# Design review of a nanobody against Pseudoroseomonas glutathione peroxidase

Target, glutathione peroxidase from Pseudoroseomonas (possibly one domain of it): MSTDTPPDRLSSNPKSPHYDAAAIERGVGVRFKGVEKNNVDEYCVSEGWVRLTLGNSVDRKGNPMTMKLQGTVEPYFRDAG

Starting nanobody: QVQLVETGGGLVQAGGSLRLSCATSGFNFNFNRMGWYRQAPGKERELVASISGGGSTKYADSVKGRFTISRDNAKNTISLEMNSLKPDDTAVYYCNIRYGRSPSGQNWGQGTQVTVSS

Computed backbone of the complex, before any changes:
């Protein structure tokens, strides 16, 4: 069975070195500790973390507020499922 | 749970303009291409425009030059600016996540009606 999975690390920020336009084009879902996380802006499978945006909250400079959580990360392409 | 809420539809005369908005929640907005779709009575739902997480856009031939899709990643919204509207644009308009060439089949909202009179 072929395993077609997203990159080990993926950022939704176009300026990040971990941005991957081809993966974004296909759609990427992220399960974290077995649970779908719906607001991930970056993850890393090998280091075991996700970075979540906190709804529509922004800091004083207008940047999205984020939180990094450690745990098992399972990204998947939405078009494969 | 994925939510998609379309607003901004209405009745407009031919040649007029409307701006549709789609509020989203419950999914990884920034990792996904989004699309606007429409469905006229008796017809299949069709893609109108799509936009990637990085801002790359594509349009159906029937709306090129008249419609503009945009996204606001801070608000998790997409918009469709519709200019030079024609009676043939009359339809219910929906937003959805776009997986490659296909929309998510399970997450359709109620849509917003656009009616273009002559």
């Amino acid at each position: 069975m072929s395993t077609d999975t997203p990159p080990d690390r993926l950022s939704s920020n176009p300026k990040s070195p971990h941005y991957d336009a081809a993966a974004i084009e296909r759609g990427v879902g992220v399960r974290f500790k077995g649970v779908e996380k719906n607001n991930v802006d970056e993850y890393c499978v090998s280091e075991g973390w996700v970075r979540l945006t906190l709804g529509n909250s922004v800091d004083r400079k207008g940047n999205p507020m984020t939180m990094k959580l450690q745990g098992t990360v399972e990204p998947y392409f939405r078009d494969a499922g | 749970q994925v939510q998609l809420v379309e607003t901004g539809g209405g009745l407009v005369q031919a040649g007029g303009s409307l701006r549709l908005s789609c509020a989203t929640s419950g999914f990884n907005f920034n990792f996904n291409r989004m699309g606007w779709y429409r469905q006229a009575p008796g017809k299949e739902r069709e893609l109108v425009a799509s936009i990637s997480g990085g801002g790359s856009t594509k349009y159906a031939d029937s709306v090129k030059g008249r419609f503009t899709i945009s996204r606001d990643n801070a608000k998790n919204t997409i918009s469709l600016e519709m200019n030079s509207l024609k009676p043939d644009d009359t339809a219910v308009y929906y937003c959805n996540i776009r997986y490659g060439r296909s929309p998510s089949g399970q997450n359709w909202g109620q849509g917003t009606q656009v009616t273009v009179s002559s």

All structures and effects on binding are a model's predictions, plausible but unmeasured.

Trial 1. According to the prediction, N30→D + Y99→G (numbered sequentially along the chain) made the binder worse at holding the target than the starting design, the first reference. In the binder, N30 of CDR1 had rested against target S12, and Y99 of CDR3 against target R78 and D79. The variant could not be placed reliably, and neither edit could be blamed alone.

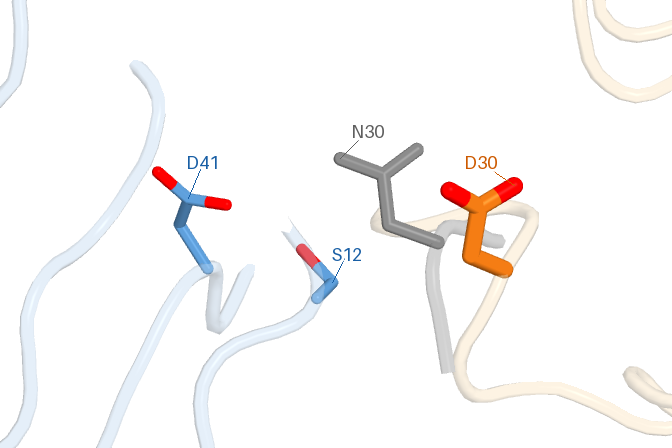
N30→D beside target S12 and D41, with the old side chain gray, the new one orange and target residues blue. Each close-up shows one of several predicted models, with close polar atoms joined by dashes; the description keeps to bonds found in a majority of the models.

Trial 2. With G100→F, the binder was expected to bind about as before. This CDR3 position had grazed target E25 and R26, and the new ring only grazed target R26 and D79, apparently finding nowhere to bury itself. Glycine stayed.

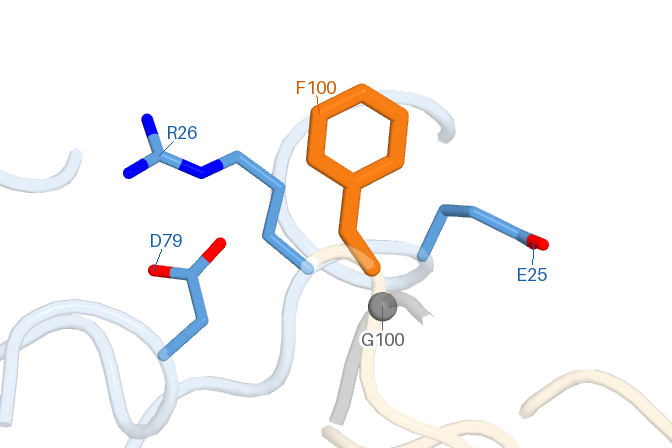
G100→F with target E25, R26 and D79.

Trial 3. The Y99→K variant's predicted affinity was maintained. Lysine gave up the tyrosine's packing against target R78 and D79, but binder R101 moved against target D79, perhaps compensating. The reference was unchanged.

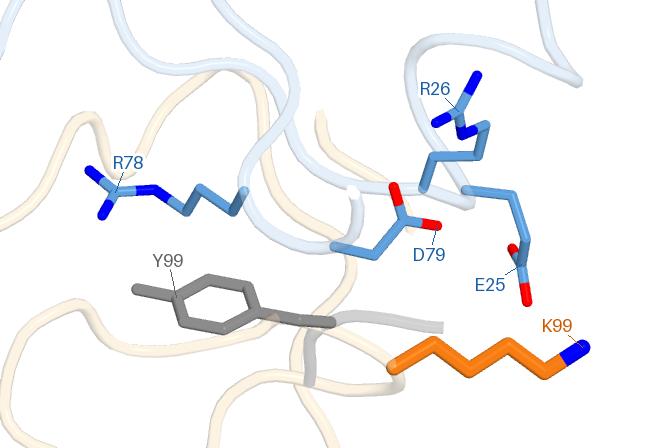
Y99→K with target E25, R26, R78 and D79.

Trial 4. The N32→T variant showed improved binding in the model and became the reference. Neither side chain at this CDR1 position did more than brush the target. The gains lay nearby: binder N28 added packing against target N38 and a hydrogen bond to the target N39 backbone, while binder F31 formed a backbone-to-backbone hydrogen bond with target V28. The β-branched threonine may have steadied the loop in a better-fitting shape.

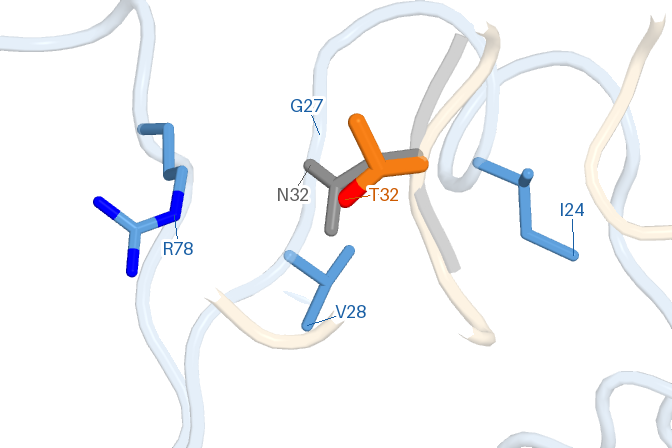
N32→T with target I24, G27, V28 and R78.

Trial 5. N28→D was evaluated next, and the result was a far looser predicted binder than the reference. The binder's CDR1 asparagine had lain against target N38 and V40 and hydrogen-bonded to the backbone of target N39 and V40. With aspartate, no dependable binding mode emerged. Losing the amide's hydrogen-bond donor, or placing a negative charge near target D41, could have been responsible.

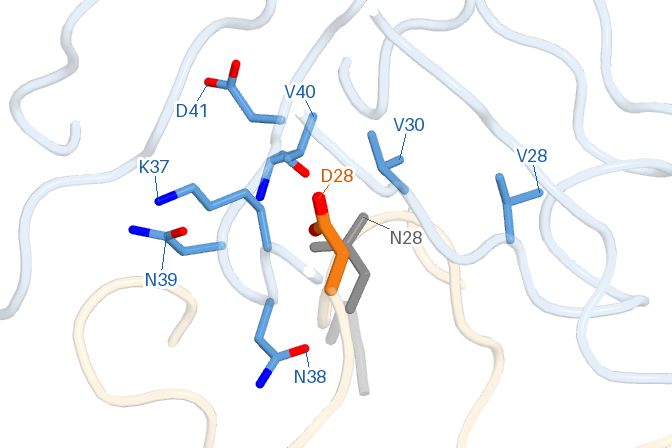
N28→D laid onto the earlier design's pose, with target N38, N39, V40 and D41.

Trial 6. In silico, N28→I + F31→N lowered affinity sharply, leaving no credible complex. Binder F31, in CDR1, had nestled among target L10, S11, S12, I24, V28, V30, V40, D41 and Y43. A small polar asparagine would fill that largely hydrophobic pocket poorly, and an isoleucine side chain at binder position 28 cannot hydrogen-bond. Either edit, or both, could have done the damage.

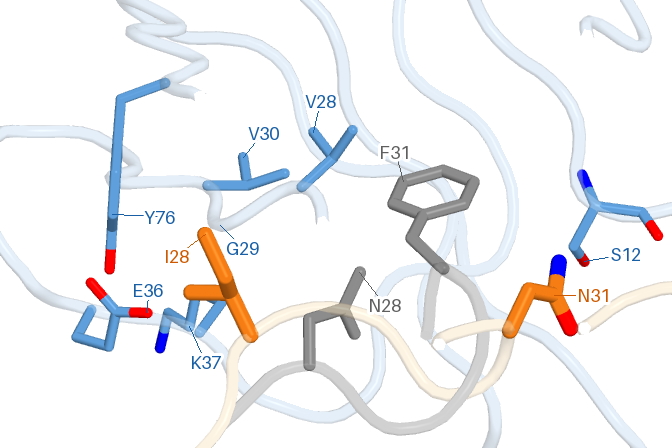
N28→I + F31→N laid onto the earlier design's pose, with target S12, V28, V30 and K37.

Trial 7. According to the prediction, S52→R made the binder better at holding the target, and it was carried forward. The CDR2 serine had scarcely reached target Y19. The longer, positively charged arginine lay against target E25 and formed a salt bridge with it, joining binder R33 at this acidic helix residue.

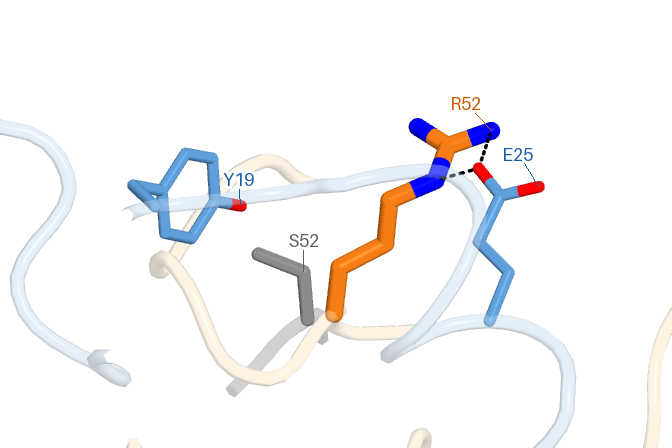
S52→R with target Y19 and E25.

Trial 8. With T57→P, the binder was predicted to bind far more avidly, and it became the reference. Neither residue at this CDR2 position kept any lasting contact with the target. However, binder R52 gained a hydrogen bond to target Y19 and packing against target A21 and I24. Proline restricts the backbone, so it plausibly held the loop where the arginine could settle along the helix.

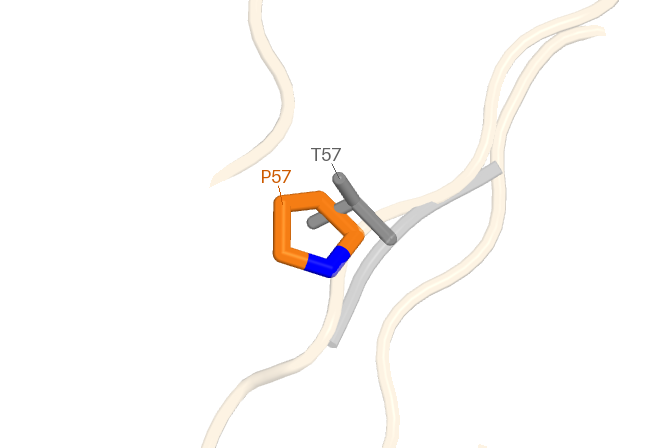
T57→P, with no target residue close enough to be drawn.

Trial 9. The N28→D variant's computed affinity decreased on this newer reference too, though less severely than in trial 5. Aspartate kept the packing against target N38 and V40 and the hydrogen bond to the V40 backbone, while binder Y99 slipped off target R26. The local contacts did not explain the loss, although an unwelcome negative charge would fit both trials.

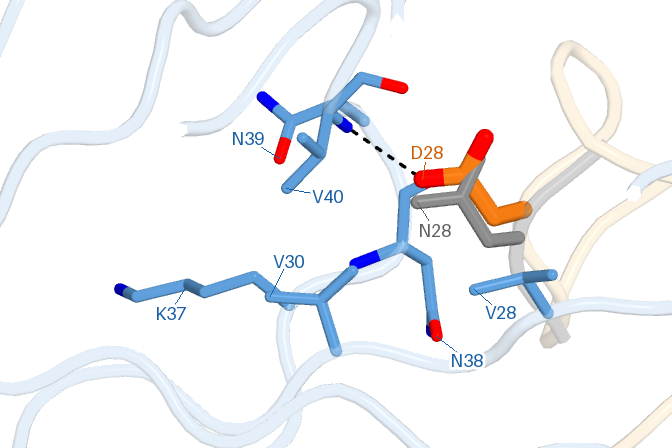
N28→D with target K37, N38, N39 and V40.

Trial 10. The R52→Y variant showed greatly reduced binding in the model. Tyrosine found no stable contact, forfeiting the arginine's salt bridge to target E25, hydrogen bond to target Y19 and packing along the helix. The backbone of binder G53 also lost its hydrogen bond to target Y19. Bulk alone seemed no substitute for a flexible, positively charged side chain.

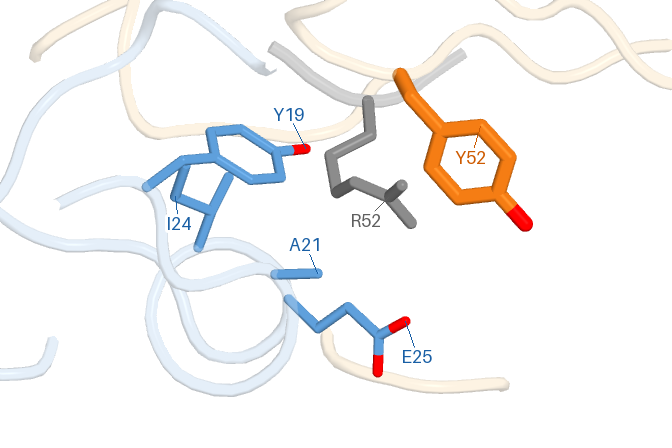
R52→Y with target Y19, A21, I24 and E25.

Trial 11. The pair evaluated was N28→D + Y99→T, and it gave a far looser predicted binder than the reference. Aspartate again kept the asparagine's contacts. Binder Y99 had lain against target R26, G27, R78 and D79 and hydrogen-bonded to R78, whereas threonine only skimmed the surface. Binder G100 also lost its backbone hydrogen bond with target E25. Since N28→D alone had cost less on the same reference, the short threonine probably added to the harm.

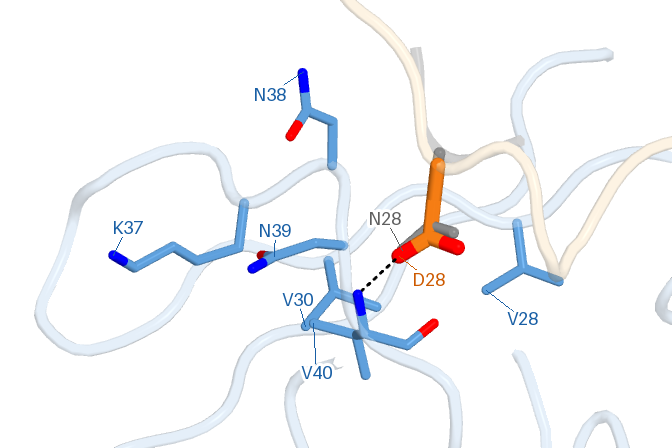
The N28→D edit of this pair, with target K37, N38, N39 and V40.

Trial 12. In silico, G53→K + R98→D raised affinity, and both edits entered the reference. In CDR2, lysine kept the backbone hydrogen bond to target Y19 and added packing and a hydrogen bond at target S12. In CDR3, position 98 only brushed target E25 before and after. The gain came even though binder F31 lost contact with target I24, and binder Y99 lost its packing against target G27 and its hydrogen bond to target R78. The contacts pointed to the lysine, but no variant separated the two edits.

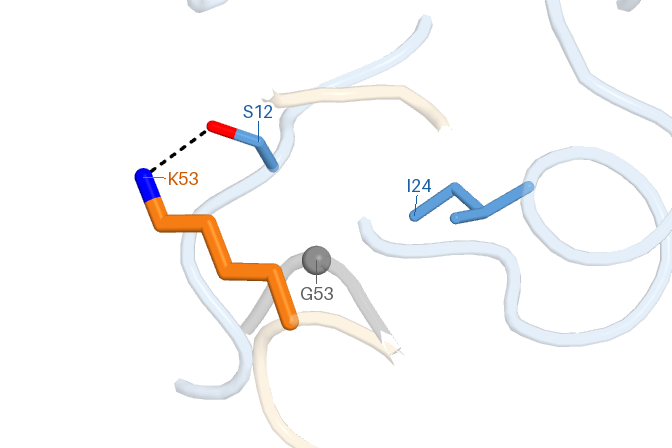
G53→K with target S12 and I24.

Trial 13. According to the prediction, T32→I made the binder no better or worse at holding the target. Threonine had grazed target I24, while isoleucine settled against target G27. Both are β-branched, which suggested that shape mattered more here than the hydroxyl. Threonine stayed.

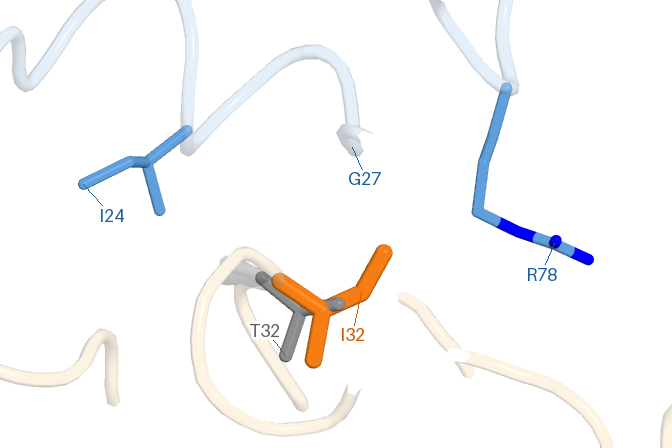
T32→I with target I24, G27 and R78.

Trial 14. With T32→P, the binder was expected to bind far less avidly, and its placement became uncertain. Threonine had little direct contact to lose, so the cause probably lay in the backbone. Proline removes an amide hydrogen and may have distorted CDR1 right beside binder F31.

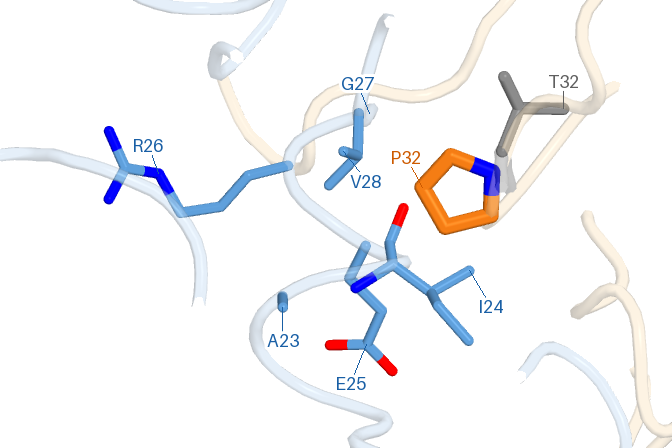
T32→P laid onto the earlier design's pose, with target A23 through V28.

Trial 15. The Y99→F variant's modelled affinity was maintained. Phenylalanine met target R26, R78 and D79 as tyrosine had, so the hydroxyl appeared dispensable. Binder R101 gained contact with target D79, while binder F27 lost contact with target R78. The reference kept its tyrosine.

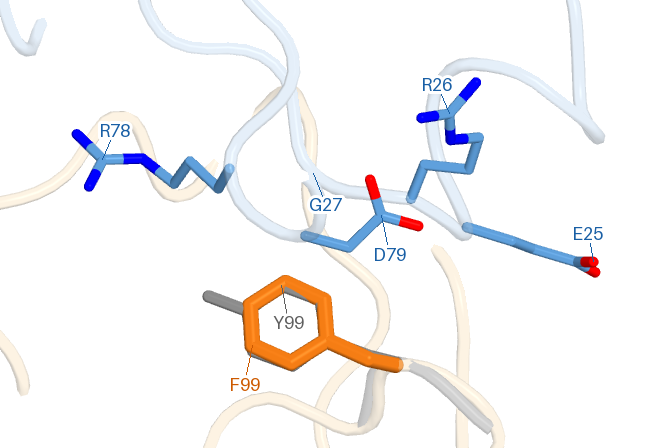
Y99→F with target R26, R78 and D79.

Trial 16. The F31→P variant showed greatly reduced predicted binding, with no trustworthy placement on the target. The phenylalanine had filled the pocket lined by target L10, V28, V30, V40 and Y43, and its backbone had hydrogen-bonded to that of target V28. Proline has neither the aromatic ring nor a backbone donor, and probably removed the loop's anchor.

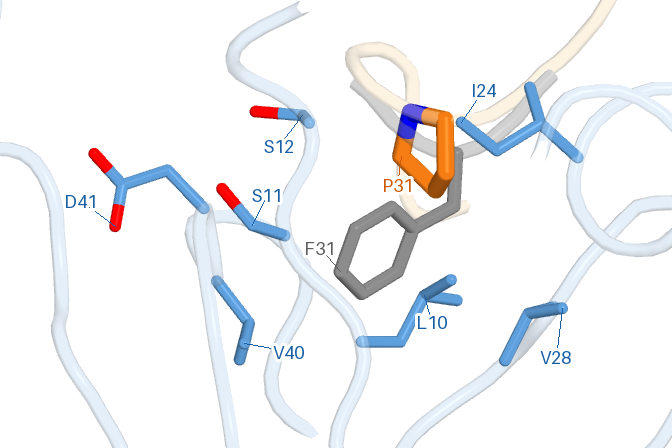
F31→P laid onto the earlier design's pose, with target L10, S12, V28 and V40.

The best design was the reference set in trial 12, carrying N32→T + S52→R + G53→K + T57→P + R98→D. It had a confidently modelled interface and was predicted to bind far better than the start.

Final sequence: QVQLVETGGGLVQAGGSLRLSCATSGFNFNFTRMGWYRQAPGKERELVASIRKGGSPKYADSVKGRFTISRDNAKNTISLEMNSLKPDDTAVYYCNIDYGRSPSGQNWGQGTQVTVSS

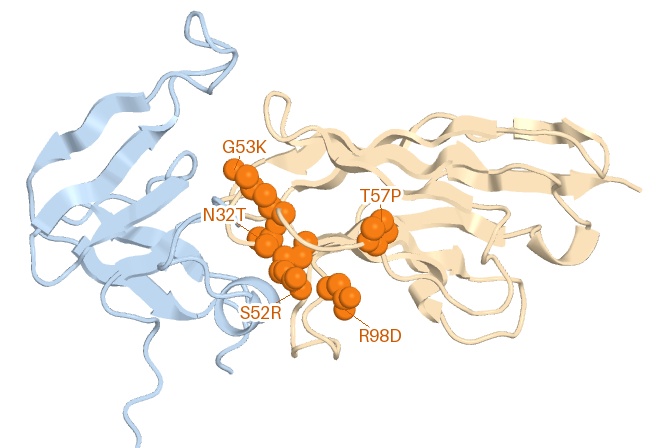
The whole final complex, with the target pale blue, the binder pale orange and side chains that differ from the start as orange spheres.

The predictions favored a binder anchored through CDR1, with F31 in the target's hydrophobic pocket and a neutral amide, N28, against the backbone of target N39 and V40. They also favored positive charge around target E25, supplied by binder R52 and by R33, which was never varied. Binder K53 added a hold on target S12, though its benefit was seen only together with D98. Binder position 99, near target R78 and D79, tolerated an aromatic ring or the long lysine. Behind these contacts, the model preferred a β-branched residue at binder position 32 and proline at 57, probably for loop shape.

The changes to avoid in the binder, by the same predictions, were aspartate at 28, proline at 31 or 32, and tyrosine in place of R52. Short side chains at 99 also looked unfavorable, although they were tried only alongside other edits.